Student: The target is an EthD domain-containing protein: METVFVLYRSNSGDFRFDRDYFESVHLPLVRGAWARHGLVSSTAVYPAGEGDLVAVAVNEFRDRQAARDAFGSPESEEVMNDIVRYTDLTPSRLRGVSFTY

The starting binder is a nanobody: EVQLVESGGGLVQPGGSLRLSCAASGFFFSSFSLSWVRQAPGKGLEWVATISYINGKTDYVDSVKGRFTISRDNAKKSLYLQMNSLRAEDTAVYYCAASYGILERGDLDFDYRGQGTLVTVSS

Where do they meet?

Tutor: The structures and binding effects here are all computed, not measured. Numbering runs sequentially along each chain, without an antibody scheme. The target offers helices and a neighbouring strand, with positive Arg64, Arg68, Arg93 and Arg95 and a nonpolar patch around Met80, Ile83 and Pro91.

In the binder's CDR1, Phe28 lies against target Gly72, Ser76 and Glu77. In CDR2, Tyr53 meets target Met80 and Arg93. In CDR3, Tyr100 nestles against target Val4, Ala67 and Phe71, while Asp109 and Asp111 form salt bridges with the target's arginines.

Student: What's the binding verdict on L103S+F110E+D111Y?

Tutor: Unfavorable: weaker predicted binding. Binder Glu110 gains salt bridges to target Arg64 and Arg95, but replacing Asp111 removes its bridges to target Arg64 and Arg68. Binder position 103 makes no lasting contact either way. The losses may outweigh the gains.

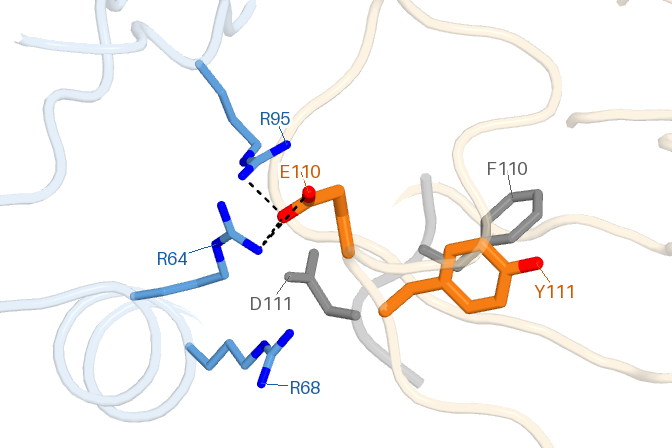
D111Y and F110E are shown near target Arg64, Arg68 and Arg95, with old side chains gray, new ones orange and target residues blue. Each close-up shows one of several predicted models, with close polar atoms joined by dashes; a bond that most other predictions lack is treated as absent in the text.

Student: Would F28Y+I54K+D111Y hurt the binder's grip?

Tutor: Yes, predicted binding is far weaker. No reliable bound arrangement emerges, so contacts cannot tell us which edit matters.

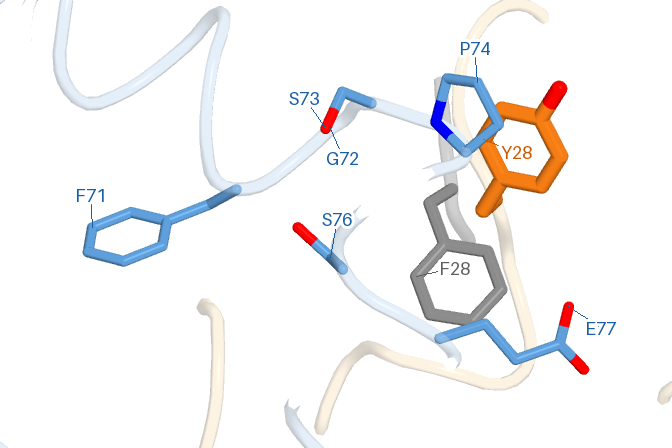
F28Y is shown near target Gly72, Ser76 and Glu77.

Student: If we swap in S31R, does the binder hold on differently?

Tutor: Yes, it is predicted to lose much of its hold. Binder Ser31 hydrogen-bonds to target Phe71 and Arg93, whereas the mutant cannot be placed with confidence. A long, positive side chain probably sits poorly beside that arginine.

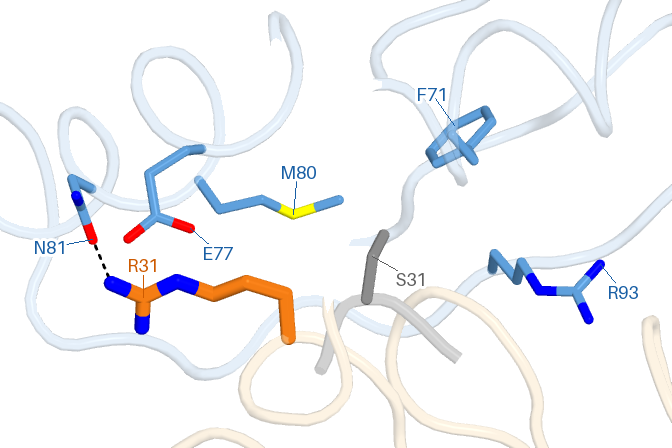
S31R is shown near target Phe71, Met80 and Arg93.

Student: What's the verdict on Y53W+G101R?

Tutor: Very unfavorable: much weaker predicted binding. Binder Trp53 reaches target Pro91, but the new Arg101 brings positive charge close to target Arg64 and Arg95, which suggests repulsion.

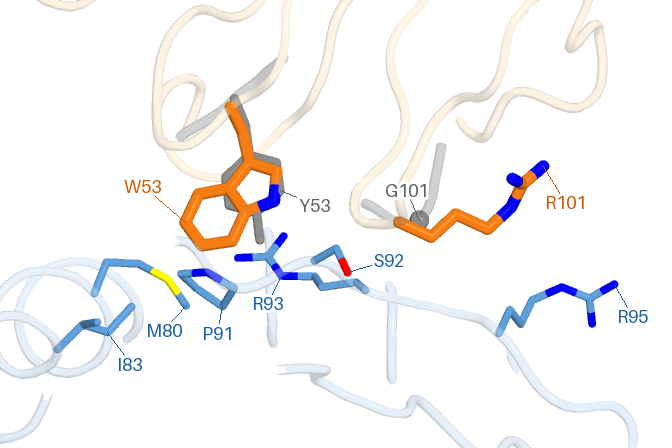
Y53W and G101R are shown near target Met80, Pro91, Arg93 and Arg95.

Student: Would Y53W alone hurt the grip?

Tutor: No, it should improve it, and this mutant becomes the incumbent, our best design so far. Tryptophan gives up tyrosine's hydrogen bond to target Arg93, still rests on Met80 and Arg93, and adds Pro91. The broader ring seems to suit this patch, which points to G101R as the previous mutant's problem.

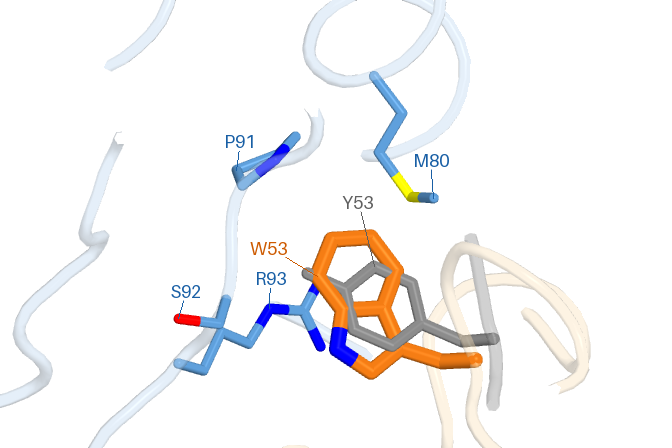
Y53W is shown near target Met80, Pro91 and Arg93.

Student: If we add I54F+G101V, does the hold change?

Tutor: Yes, the modelled hold is better, and both edits join the incumbent. Binder Phe54 keeps isoleucine's contacts with target Thr90 and Pro91 and adds Ile83. Binder Val101 lies along target Arg93, Leu94 and Arg95, where glycine hardly reaches. Either or both may help by filling space.

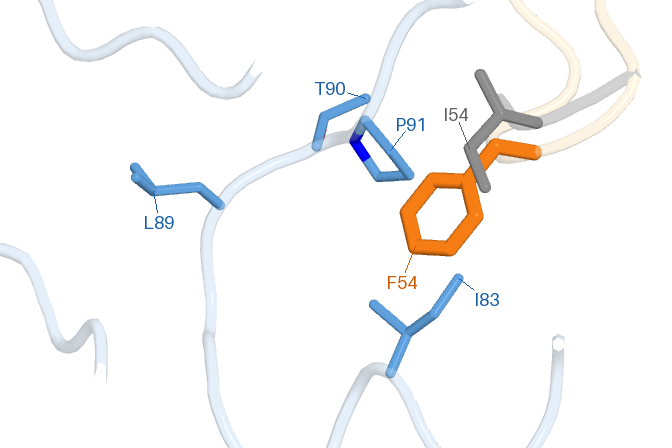
I54F is shown near target Ile83, Thr90 and Pro91.

Student: What's the verdict on F28Y?

Tutor: Indifferent: no real change is predicted, so the incumbent stays. Either residue lies against target Gly72, Ser76 and Glu77 and keeps a backbone hydrogen bond with Gly72. The added hydroxyl finds no new partner.

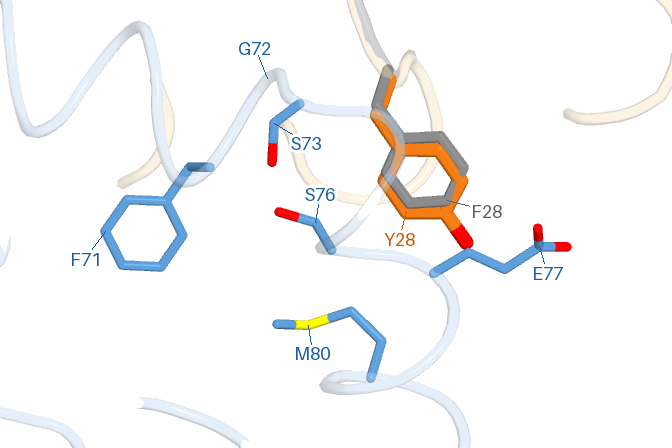
F28Y is shown beside target Gly72, Ser76 and Glu77.

Student: Would D111Y alone hurt the grip?

Tutor: Yes, it is expected to weaken binding greatly. In the incumbent, Asp111 forms salt bridges with target Arg64, Arg68 and Arg95. Tyrosine only leans on the first two, and packing apparently cannot replace the negative charge.

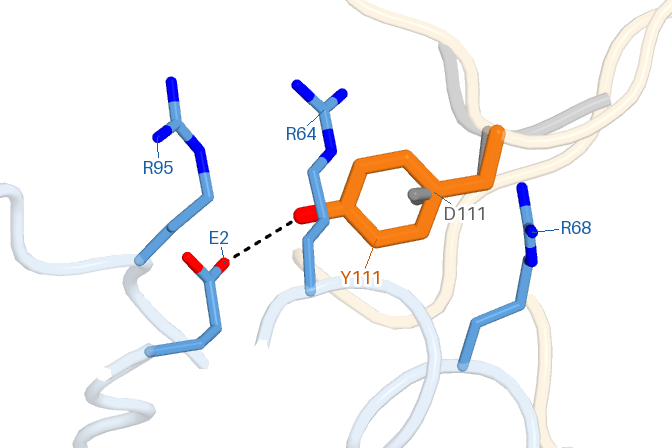
D111Y is shown near target Arg64, Arg68 and Arg95.

Student: With V101Y+I102Y+D111W, does the binder hold on differently?

Tutor: Yes, its computed hold falls sharply. Binder Trp111 lacks aspartate's salt bridges, Tyr101 loses valine's contact with target Leu94, and position 102 still only grazes target Arg93. The missing charge is a likely cause, though the other edits may contribute.

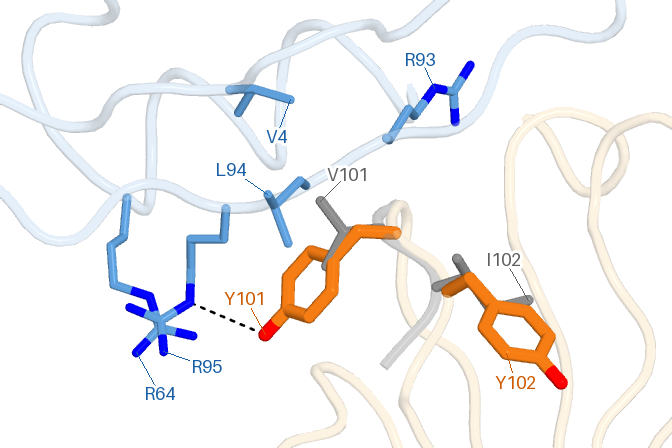
V101Y and I102Y are shown near target Arg93, Leu94 and Arg95.

Student: What's the verdict on I102W?

Tutor: Indifferent: predicted binding is about the same, and the edit is not kept. Tryptophan, like isoleucine, just brushes target Arg93, so bulk alone seems to add nothing here.

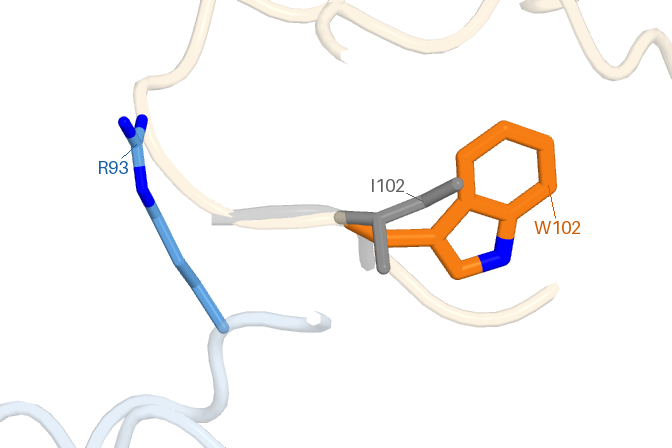
I102W is shown near target Arg93.

Student: Would W53F+V101T+R105P hurt the grip?

Tutor: Yes, modelled binding weakens. The binder's smaller Phe53 loses target Ile83 and Pro91, and its more polar Thr101 loses target Leu94. Binder Asp111 also loses its bridge to target Arg95, while position 105 has no stable contact before or after. Reduced nonpolar packing is a plausible cause.

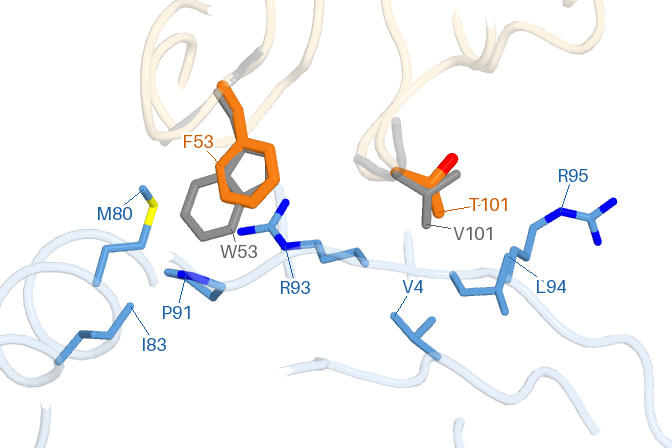
W53F and V101T are shown near target Ile83, Pro91 and Leu94.

Student: If we swap in F28Y+Y100D+Y112N, does the hold change?

Tutor: Yes, the predicted hold is far weaker. Binder Tyr100 packs against target Val4, Ala67, Arg68 and Phe71 and hydrogen-bonds to Glu2 and Arg95. Aspartate retains only the backbone bond to target Arg93. Binder Asn112 also loses target Arg68, and Tyr28 its backbone bond with target Gly72. Extra negative charge apparently cannot repay so much lost contact.

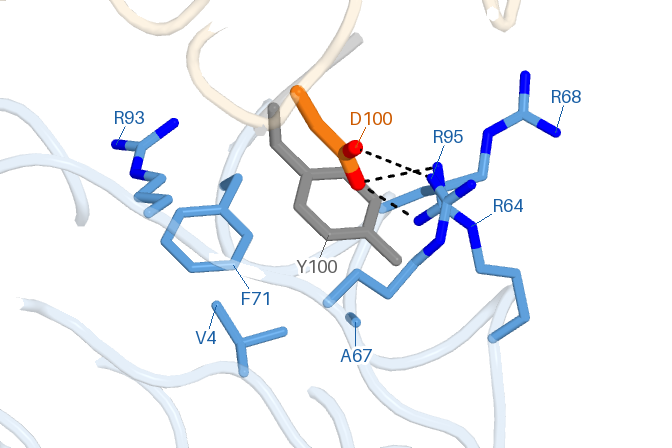
Y100D is shown near target Val4, Ala67, Arg68 and Phe71.

Student: What's the verdict on F28Y+N55D?

Tutor: Indifferent: no real change in computed binding, so the incumbent stands. Binder Tyr28 repeats phenylalanine's contacts, and position 55 scarcely reaches target Thr90 with either side chain.

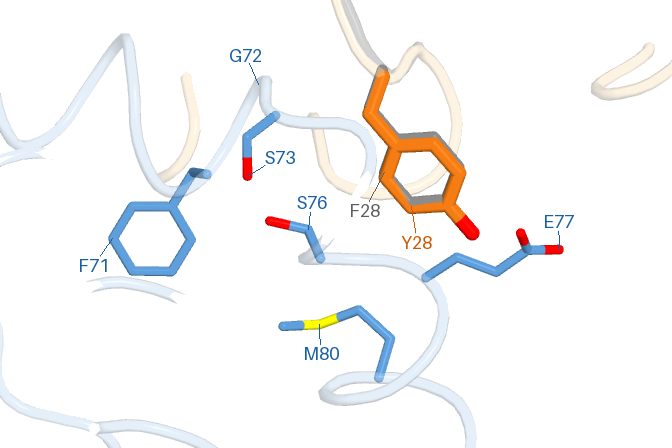
F28Y is shown with target Phe71, Gly72, Ser76 and Glu77.

Student: Would F28Y+S31A+I102E hurt the grip?

Tutor: No, it is predicted to improve it, and all three edits enter the incumbent. Binder Tyr28 keeps the same contacts. Binder Ala31 gives up serine's side-chain hydrogen bonds but keeps its backbone bond to target Arg93. Binder Glu102, unlike isoleucine, settles against target Ser92 and Arg93, bonding to the latter's backbone through both its own backbone and its side chain. That may explain the gain, but neither I102E nor S31A is tested alone.

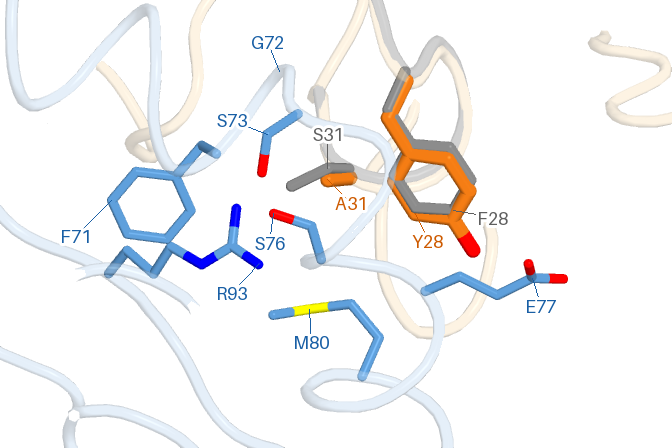
F28Y and S31A are shown near target Phe71, Gly72, Glu77 and Arg93.

Student: With Y100W+D111Y, does the binder hold on differently?

Tutor: Yes, it is expected to hold far less well. Binder Trp100 loses tyrosine's hydrogen bonds to target Glu2 and Arg95 and its packing against Val4, though it reaches Arg64. Binder Tyr111 again forfeits the salt bridges. Since D111Y is so damaging alone, the effect of Y100W remains unclear.

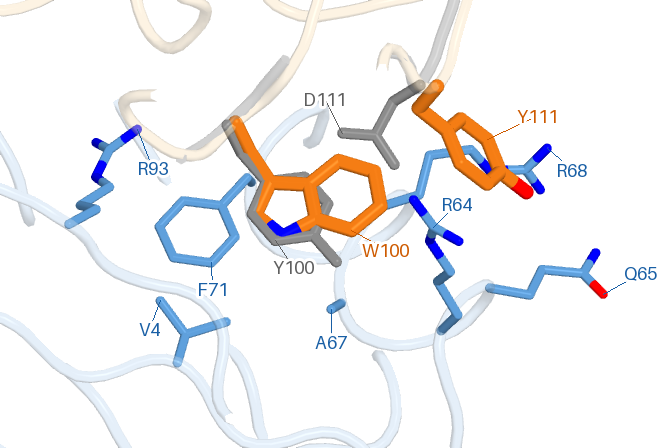
Y100W and D111Y are shown near target Val4, Arg64, Arg68 and Phe71.

Student: What's the verdict on F54Y?

Tutor: Indifferent: predicted binding holds steady, and the incumbent keeps Phe54. Both rings cover target Ile83, Thr90 and Pro91, so the hydroxyl appears to be merely tolerated.

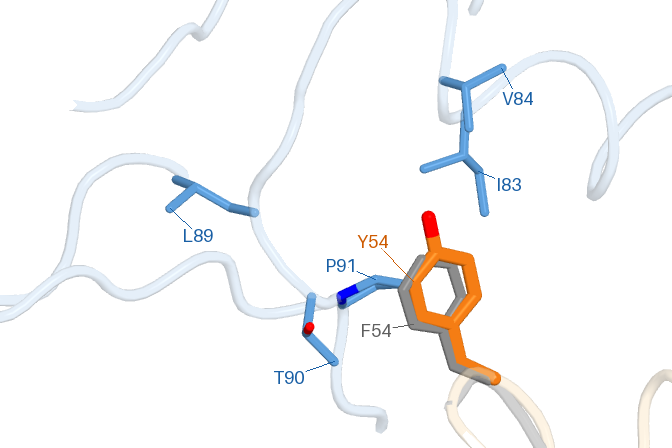
F54Y is shown near target Ile83, Thr90 and Pro91.

Student: Would W53F alone hurt the grip?

Tutor: Yes, computed binding weakens. Phenylalanine keeps target Met80, Pro91 and Arg93 but no longer reaches Ile83, and binder Glu102 loses its side-chain bond to the target backbone. Tryptophan's size seems useful for spanning this patch.

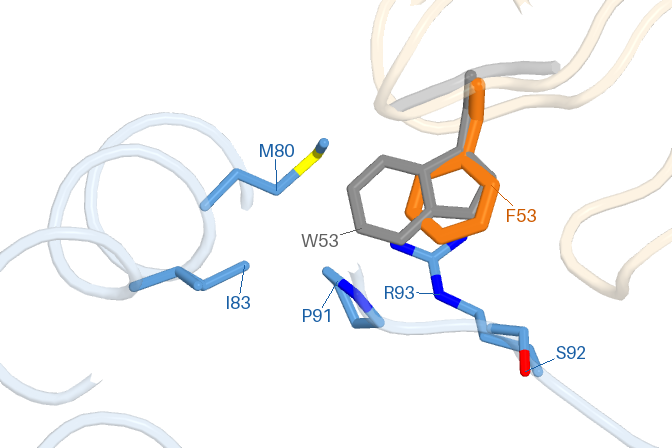
W53F is shown near target Met80, Ile83, Pro91 and Arg93.

Student: If we swap in Y28K+A31Q+E102Q, does the hold change?

Tutor: Yes, the modelled hold drops greatly. Binder Lys28 gains a salt bridge to target Glu77 but loses Ser76, while binder Gln31 adds packing and a hydrogen bond to target Arg93. However, binder Gln102 keeps only its backbone bond, and Trp53 and Phe54 both lose target Ile83. The larger residue at binder position 31 may displace CDR2, but these mixed changes don't fully explain so large a drop.

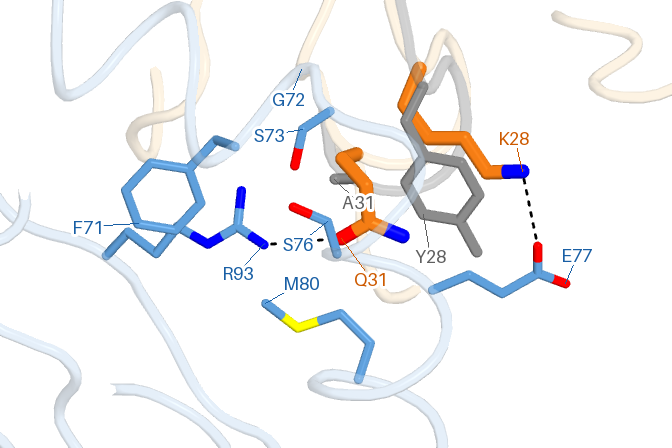
Y28K and A31Q are shown near target Ser76, Glu77, Met80 and Arg93.

Student: Which design comes out best overall?

Tutor: The incumbent carrying F28Y+S31A+Y53W+I54F+G101V+I102E, with a confidently modelled interface and far stronger predicted binding than the start: EVQLVESGGGLVQPGGSLRLSCAASGFYFSAFSLSWVRQAPGKGLEWVATISWFNGKTDYVDSVKGRFTISRDNAKKSLYLQMNSLRAEDTAVYYCAASYVELERGDLDFDYRGQGTLVTVSS

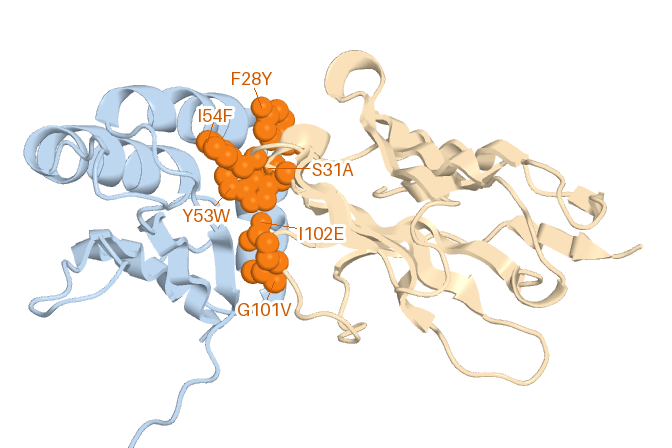
The whole final complex is shown with the target pale blue, the binder pale orange and side chains that differ from the start as orange spheres.

Student: So what does this target want from a binder?

Tutor: The predictions favor negative charge facing target Arg64, Arg68 and Arg95, most clearly binder Asp111, with Asp109 alongside. They favor broad aromatic cover over target Met80, Ile83 and Pro91, from binder Trp53 and either phenylalanine or tyrosine at 54. In CDR3, the favored design keeps Tyr100 for packing and hydrogen bonds and lays Val101 and Glu102 along the target strand, though those two improve predictions only alongside other edits. In CDR1, it has an aromatic ring at 28 and a small residue at 31.

On the binder, the predictions argue against trading Asp111 for an aromatic, shrinking Trp53, or placing arginine at 31 or 101, beside the target's own arginines.